# Fitting an antibody to a DUF3850 domain-containing protein

Let's begin with the surface that the antibody covered. On our target, a DUF3850 domain-containing protein, two strands and the turn between them presented a tryptophan, a proline, an asparagine and a tyrosine, with charged residues nearby. That offered rings to lean against and backbone groups to hydrogen-bond with.

The target sequence was: MIHELKILPEYYNAVKSGKKKFELRKDDRGFAEGDSLRLHKWTPNGGYTGEDIITDITYILRGHSEYGLEEGFCLMSLGPILKTEKIDDSIRGEKEE

The starting antibody Fv was: VH: QVQLVQSGAEVKKPGSSVKVSCKASGGTFSNFYISWVRQAPGQGLEWMGGIEVFLGHTNYAQKFQGRVTITADESTSTAYMELSSLRSEDTAVYYCARTPSSDDPSVDYDDDDRLIWGQGTTVTVSS VL: QSALTQPASVSASPGQSITISCTGTSSDVDAYGAFSWYQQHPGKAPKLLIFDESKRPSGVSHRFSGSKSGNTASLTISGLQAEDEADYYCSSYASGSGVVFGTGTKVTVL

Predicted complex (target, then binder):
Amino acid sequence: MIHELKILPEYYNAVKSGKKKFELRKDDRGFAEGDSLRLHKWTPNGGYTGEDIITDITYILRGHSEYGLEEGFCLMSLGPILKTEKIDDSIRGEKEE
Amino acid sequence: QVQLVQSGAEVKKPGSSVKVSCKASGGTFSNFYISWVRQAPGQGLEWMGGIEVFLGHTNYAQKFQGRVTITADESTSTAYMELSSLRSEDTAVYYCARTPSSDDPSVDYDDDDRLIWGQGTTVTVSS
Amino acid sequence: QSALTQPASVSASPGQSITISCTGTSSDVDAYGAFSWYQQHPGKAPKLLIFDESKRPSGVSHRFSGSKSGNTASLTISGLQAEDEADYYCSSYASGSGVVFGTGTKVTVL
Repeated sequence: MIHELKILPEYYNAVKSGKKKFELRKDDRGFAEGDSLRLHKWTPNGGYTGEDIITDITYILRGHSEYGLEEGFCLMSLGPILKTEKIDDSIRGEKEE
Repeated sequence: QVQLVQSGAEVKKPGSSVKVSCKASGGTFSNFYISWVRQAPGQGLEWMGGIEVFLGHTNYAQKFQGRVTITADESTSTAYMELSSLRSEDTAVYYCARTPSSDDPSVDYDDDDRLIWGQGTTVTVSS
Repeated sequence: QSALTQPASVSASPGQSITISCTGTSSDVDAYGAFSWYQQHPGKAPKLLIFDESKRPSGVSHRFSGSKSGNTASLTISGLQAEDEADYYCSSYASGSGVVFGTGTKVTVL
């Protein structure tokens, strides 16, 4: 399952570069380990830019108010950045065999 | 459709504070990002900061850091901007503006307006 | 620091086309988010014309078009009409600075 989320430019760049490996979000979508996040770059002055990145949820932390994670929120660990790119058909043809 | 209605004009003395309100109707207020933008007489637009209502996260322009406080009250669908230690150069029209900030762009599709502005609030700091 | 510079004024006759430039001063390709354009008539709140460099919100005339080349965003108004006489601002999200507005351009219809 793919969940659509917005992200500010600073955090977008940090996730894209691999510097930021988590997302802290309201637990409002039934996030599950093995689902994917599509993070849409968004700005206050213009809304969505049309840029996005896709990453998998590898672990979810819930229900730990003793550690300061408020009820109704979850902390999600992110896997490697997955990109949807148009692959050259000649390259695909060679690999099909 | 989303509308933003701001509080009325204010006249303030130097050194005091002003708190401007911005009441939203329509849409889902928790999904809003509310920006505050001011415009001094004859001048351009200047972003002061904003708030993502759902998490209460604020961003402030460096120029206003320490003087501006932006808050939101979900129970009244109202955002607030408070500017302290007022000076004559703070005389301006203050606007709130809403950008859709739901996590799913398609959820915000039903509201075709991407950026909605309040009517503006004139704040005059007496000389 | 990131800044957005626009011409102070542009004028043309009805039916002509004009283009307003908006140039960021930083050469860093990540310094600016997507550009937006706003129209403001005297005494009124700004109105969004263009977002994400070239996209029009619903209800904005196709006479308004936007583009970007390098560090410069451009707003073009074709078929200029009297009601287009207004101030025009660009805007972007500047990393580390938040939202930045351009210096503004007064459009005069002759």

I'll mark the antibody's heavy and light chains with H: and L:, and leave target residues unprefixed. Numbering runs sequentially along each chain and follows no antibody scheme. Every structure and every effect on binding was a computational prediction, and none was measured. Each variant was built from the best design so far, the incumbent, and compared with it.

## H:L55F + H:S101G

We start with H:L55F + H:S101G, which was predicted to diminish binding. In CDR-H2, H:Leu55 had rested against Phe73. In CDR-H3, H:Ser101 had touched Trp42 and Lys6, hydrogen-bonding to the lysine through its backbone. The variant could not be placed reliably, so I can only suggest that glycine loosened the loop or phenylalanine crowded its neighbours.

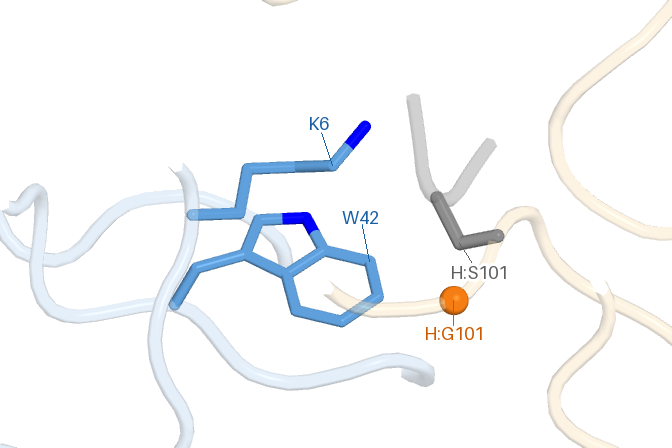
H:S101G is shown beside Lys6 and Trp42, with the old side chain gray, the new one orange and target residues blue. Dashes in these pictures mark polar contacts in a single prediction; the description keeps to bonds found in a majority of the models.

## H:P105I + H:L115P

With H:P105I + H:L115P, predicted affinity fell. H:Pro105 had sat against His40 and Tyr48, while H:Leu115 only grazed Asn45. The new contacts were uncertain. Proline restricts the backbone, so removing one and adding another may have reshaped CDR-H3.

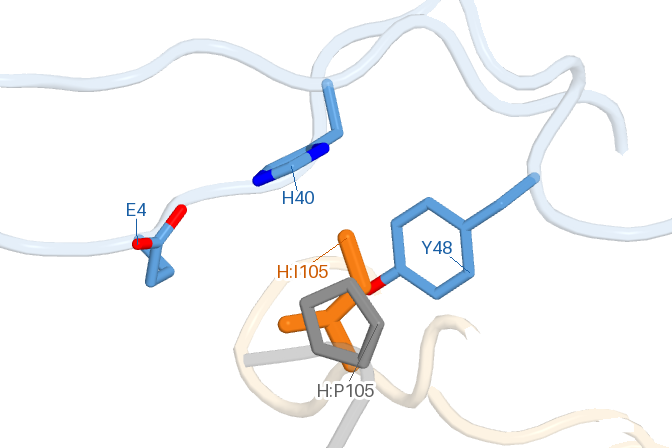
H:P105I is laid onto the incumbent's pose near Glu4, His40 and Tyr48.

## H:Y33I + H:E52S

H:Y33I + H:E52S was expected to be a weaker binder. The ring of H:Tyr33, in CDR-H1, had lain against Trp42 and Pro44, and H:Glu52, in CDR-H2, had formed a salt bridge with Lys6. No dependable pose emerged, but losing either the broad ring or the complementary charge could explain the result.

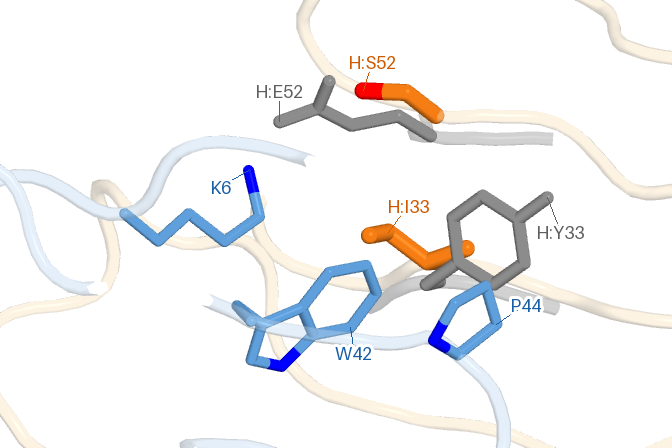
H:Y33I + H:E52S is overlaid on the incumbent's pose with Lys6, Trp42 and Pro44.

## L:S36D + L:D52L

On the light chain, L:S36D + L:D52L lowered predicted affinity. L:Ser36, in CDR-L1, had hydrogen-bonded to the backbone of Asn45, and L:Asp52, in CDR-L2, had touched Thr49. The variant's placement was unclear. Aspartate normally cannot donate a hydrogen bond as serine does, so it may have suited the target's turn poorly.

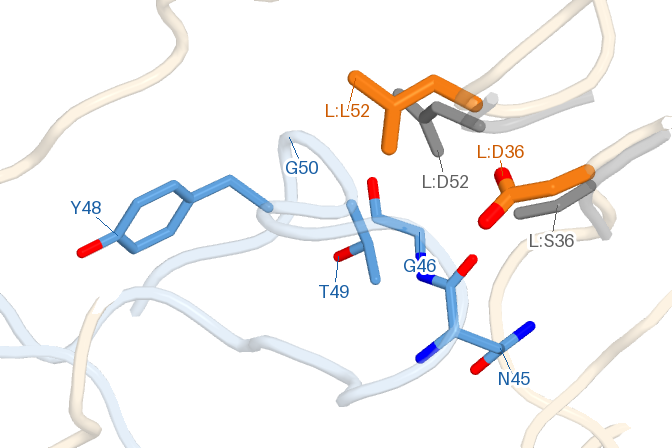
L:S36D + L:D52L is laid onto the incumbent's pose near Asn45, Tyr48 and Thr49.

## H:Y33H + H:D103W

H:Y33H + H:D103W was predicted to diminish binding. Histidine offered Trp42 and Pro44 a smaller, more polar ring. In CDR-H3, H:Asp103 had made a backbone hydrogen bond with Leu5 and salt bridges with Arg25 and Arg29, and tryptophan replaced its charge with bulk. Without a trustworthy pose or separate tests, neither mutation could take the blame.

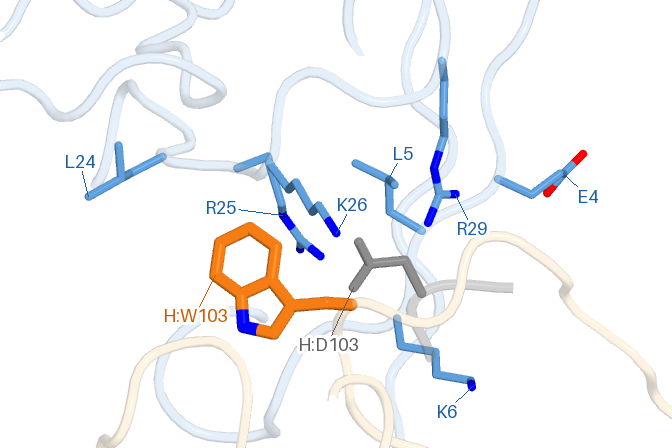
H:D103W appears with target residues including Leu5, Arg25 and Arg29.

## H:T99V + L:K55Q

Predicted affinity rose with H:T99V + L:K55Q, which became the incumbent. In CDR-H3, H:Thr99 had touched Trp42 and hydrogen-bonded to the Pro44 backbone. Valine, similar in shape but nonpolar, gave up that bond and nestled against Trp42 and Gly47. In CDR-L2, L:Lys55 had lacked a steady partner, whereas glutamine hydrogen-bonded to the backbones of Thr49 and Asp89.

Elsewhere, L:Asp52 gained a salt bridge with Lys86, H:Tyr109 met Arg92 and L:Ala34 met Thr43. H:Phe54 left Lys26, and H:Asp103 lost its backbone bond to Leu5. The light chain's broader grip plausibly helped, though neither mutation was tested alone.

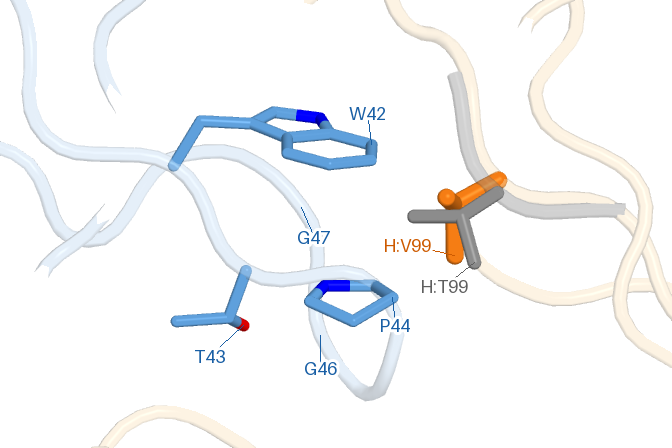
H:T99V is shown near Trp42, Pro44 and Gly47, with the old binder laid onto the new pose.

## L:D30E + L:A34N

The CDR-L1 pair L:D30E + L:A34N was predicted to boost binding and was carried forward. Neither L:Asp30 nor its replacement held a steady target contact. L:Asn34, like the alanine before it, touched Thr43 and bonded to Asn45 through its own backbone. The contacts therefore did not explain the gain.

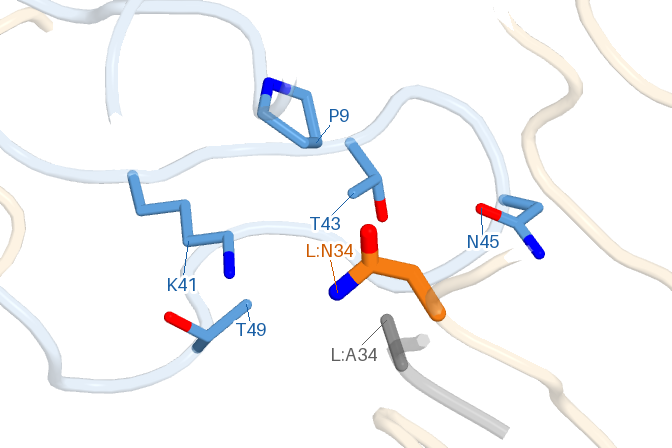
L:A34N appears with target residues including Thr43 and Asn45.

## H:S106Y + L:Y93E

With H:S106Y + L:Y93E, predicted affinity fell sharply. H:Ser106, in CDR-H3, had no regular partner, but L:Tyr93, in CDR-L3, had touched Leu8, Pro9, Glu10, Thr43 and Pro44, and hydrogen-bonded to Glu10. Trading that ring for a negative charge near Glu10 seemed the likelier cause. However, the variant had no reliable pose, and the added tyrosine may have contributed.

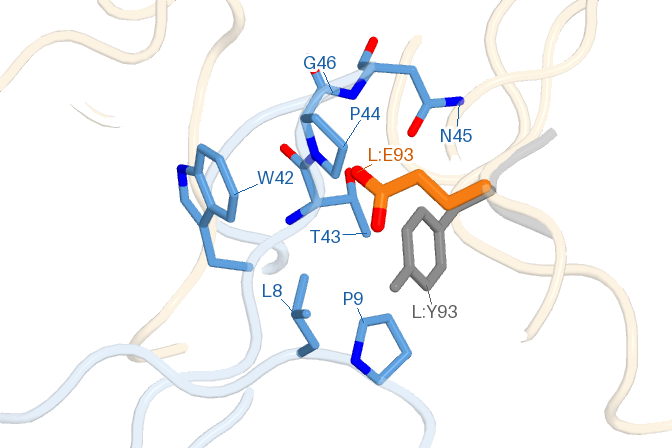
L:Y93E is overlaid on the incumbent's pose near Leu8, Pro9, Thr43 and Pro44.

## H:P100W + H:D103R

H:P100W + H:D103R left predicted affinity about level, and the incumbent stayed. In CDR-H3, H:Trp100 preserved proline's backbone bond to Trp42 and added contact with Tyr48. H:Arg103 exchanged the salt bridge with Arg29 for one with Asp28, while remaining against the like-charged Arg29. H:Ser101 lost its backbone bond to Lys6. Gains and losses may have cancelled.

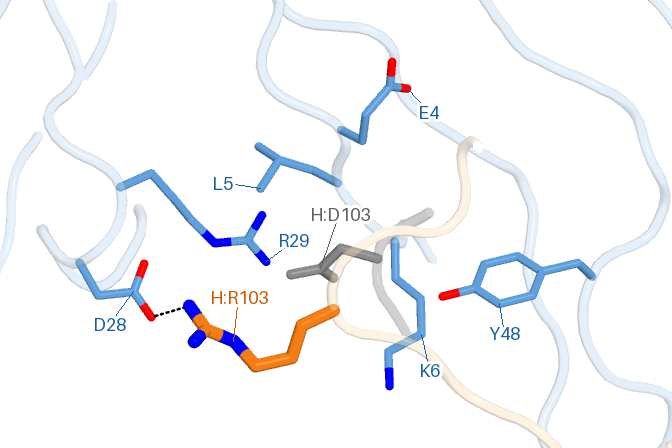
H:D103R is drawn with target residues including Asp28 and Arg29.

## H:D103N + H:R114T

H:D103N + H:R114T, both in CDR-H3, gave what was expected to be a weaker binder. Asparagine held Arg29 by a hydrogen bond in place of a salt bridge. H:Arg114 had bonded to the backbones of Gly46 and Tyr48 and paired with Asp89, whereas the shorter threonine merely brushed Gly46. The H:Ser101 backbone bond to Lys6 and the L:Ser36 bond to Asn45 also disappeared. Since the previous variant had tolerated losing H:Asp103, I suspect that H:Arg114's long reach mattered.

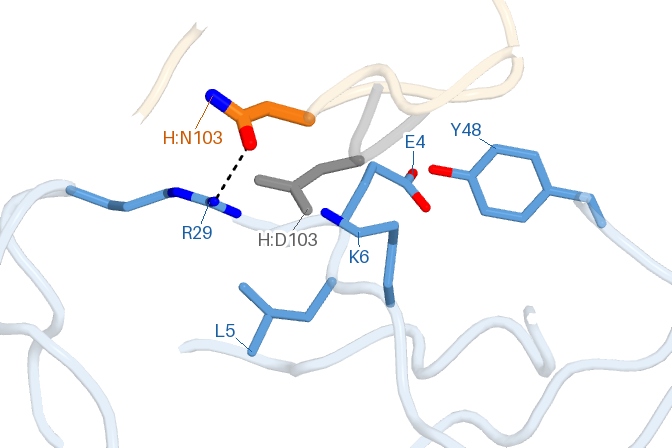
H:D103N is shown near Leu5, Lys6 and Arg29.

## H:S106I + L:R56F

H:S106I + L:R56F was predicted to diminish binding. H:Ile106 made only a glancing contact with Ile87, and L:Phe56, in CDR-L2, skimmed Asp89 as the arginine had. Meanwhile, H:Asp103 slipped off Leu5. Perhaps both hydrophobic side chains found too little to bury against, but the contacts gave no firm explanation.

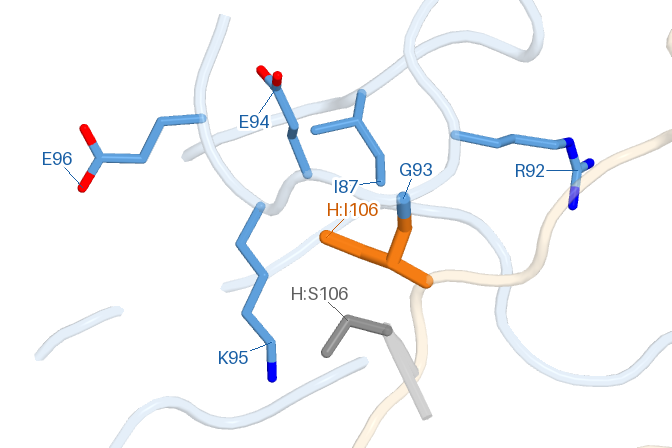
H:S106I appears with target residues including Ile87 and Arg92.

## H:P105M + L:Q55E

Predicted affinity fell with H:P105M + L:Q55E. Methionine retained proline's contacts with His40 and Tyr48 and also reached Glu4. L:Glu55 gained a salt bridge with Lys86, but lost glutamine's bonds to the target backbone and sat near the negative Asp89. H:Asp103 also gained a salt bridge, with Lys6. The new charge pairs apparently could not offset losing the amide donor, the proline's rigidity, or both.

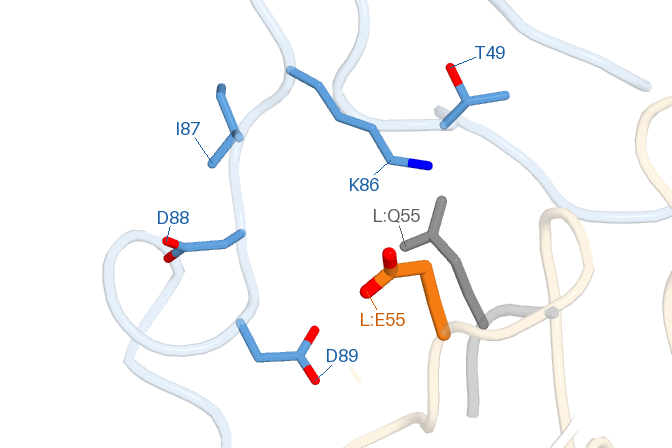
L:Q55E is drawn near Thr49, Lys86 and Asp89.

## H:S101N + H:D103P

H:S101N + H:D103P was expected to bind about as well as the incumbent and was not kept. H:Asn101 hydrogen-bonded to both Lys6 and Trp42, while H:Pro103 gave up aspartate's contacts with Glu4, Leu5, Lys6 and Arg29. The antibody shifted: H:Leu115 and L:Ser36 gained contacts with Asn45, and L:Asp52 switched from Lys86 to Arg92. That rearrangement may have compensated.

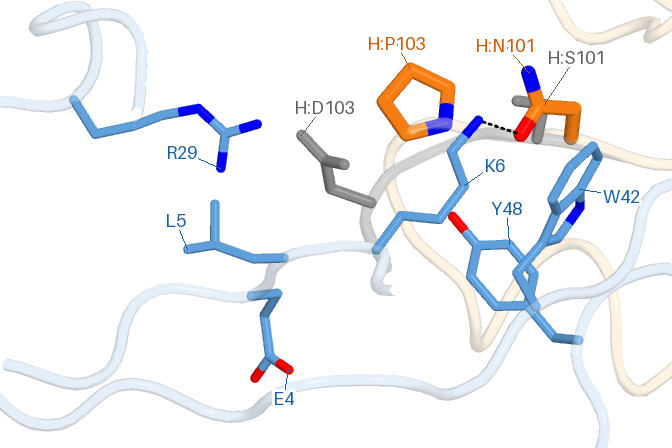
H:S101N + H:D103P is shown with target residues including Lys6, Arg29 and Trp42.

## H:D110P + L:G98T

H:D110P + L:G98T was predicted to boost binding and became the incumbent. Neither position, in CDR-H3 and CDR-L3 respectively, steadily touched the target before or after, so direct contacts offered no explanation. Adding proline and replacing glycine both restrict the backbone, which might have steadied the loops.

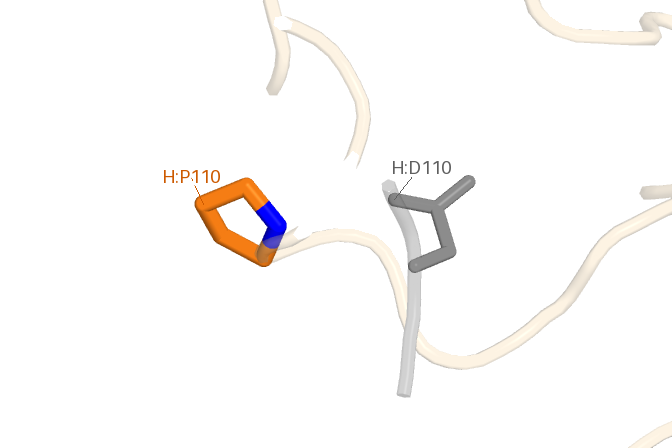
H:D110P is shown with the old binder laid onto the new pose and no target residue close enough to draw.

## H:V53I + H:S102G

With H:V53I + H:S102G, predicted affinity was essentially unchanged, and the incumbent remained. H:Ile53, in CDR-H2, lacked a steady contact, just as valine had. H:Gly102 kept serine's backbone bond to Tyr48, which may explain why the side chain seemed dispensable. H:Asp103 lost contacts with Leu5 and Lys6 at no evident net cost.

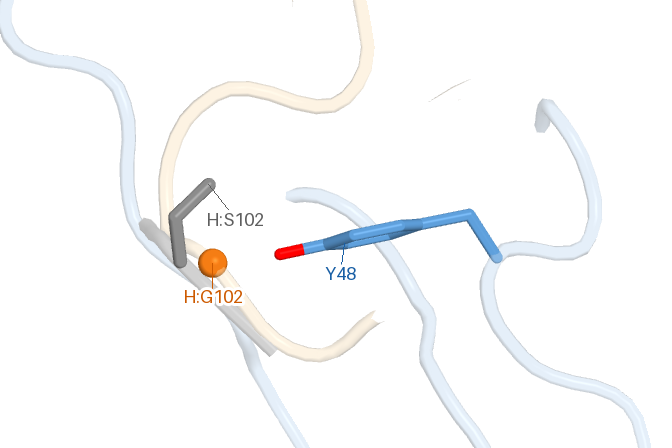
H:S102G is drawn beside Tyr48.

## What this target wanted

The best design carried H:T99V + H:D110P + L:D30E + L:A34N + L:K55Q + L:G98T. It was expected to be a far stronger binder than the start, although confidence in its modelled interface was only moderate.

Its sequence was: VH: QVQLVQSGAEVKKPGSSVKVSCKASGGTFSNFYISWVRQAPGQGLEWMGGIEVFLGHTNYAQKFQGRVTITADESTSTAYMELSSLRSEDTAVYYCARVPSSDDPSVDYPDDDRLIWGQGTTVTVSS VL: QSALTQPASVSASPGQSITISCTGTSSDVEAYGNFSWYQQHPGKAPKLLIFDESQRPSGVSHRFSGSKSGNTASLTISGLQAEDEADYYCSSYASGSTVVFGTGTKVTVL

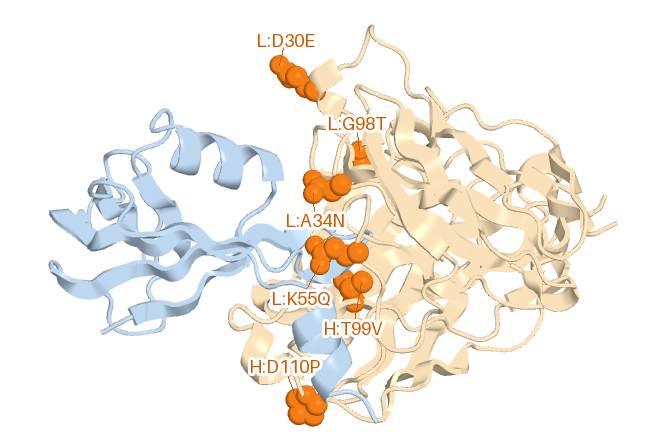
The whole final complex shows the target in pale blue and the binder in pale orange, with side chains that differ from the start as orange spheres.

So what should you take away? Mutations came in pairs, which makes each lesson about a single position an inference. The predictions favored surrounding the target from Trp42 to Thr49, with aromatic rings at H:Tyr33 and L:Tyr93 and compact nonpolar side chains at H:Val99 and H:Pro105. They also favored hydrogen-bond donors facing the target's backbone: a small hydroxyl at L:Ser36, a neutral amide at L:Gln55 and the long side chain of H:Arg114.

Around that centre, the favored designs kept H:Glu52 opposite Lys6, L:Asp52 opposite Lys86 and a small polar residue at H:Ser101. There was more freedom at H:Pro100 and H:Ser102, which bonded through their backbones, and in some pairings at H:Asp103. Even loop positions with no steady contact were worth varying.

Finally, the predictions argued against stripping out the contacting rings, putting acids in place of the neutral donors, or adding hydrophobic bulk at the rim, where the target offered little to cover it.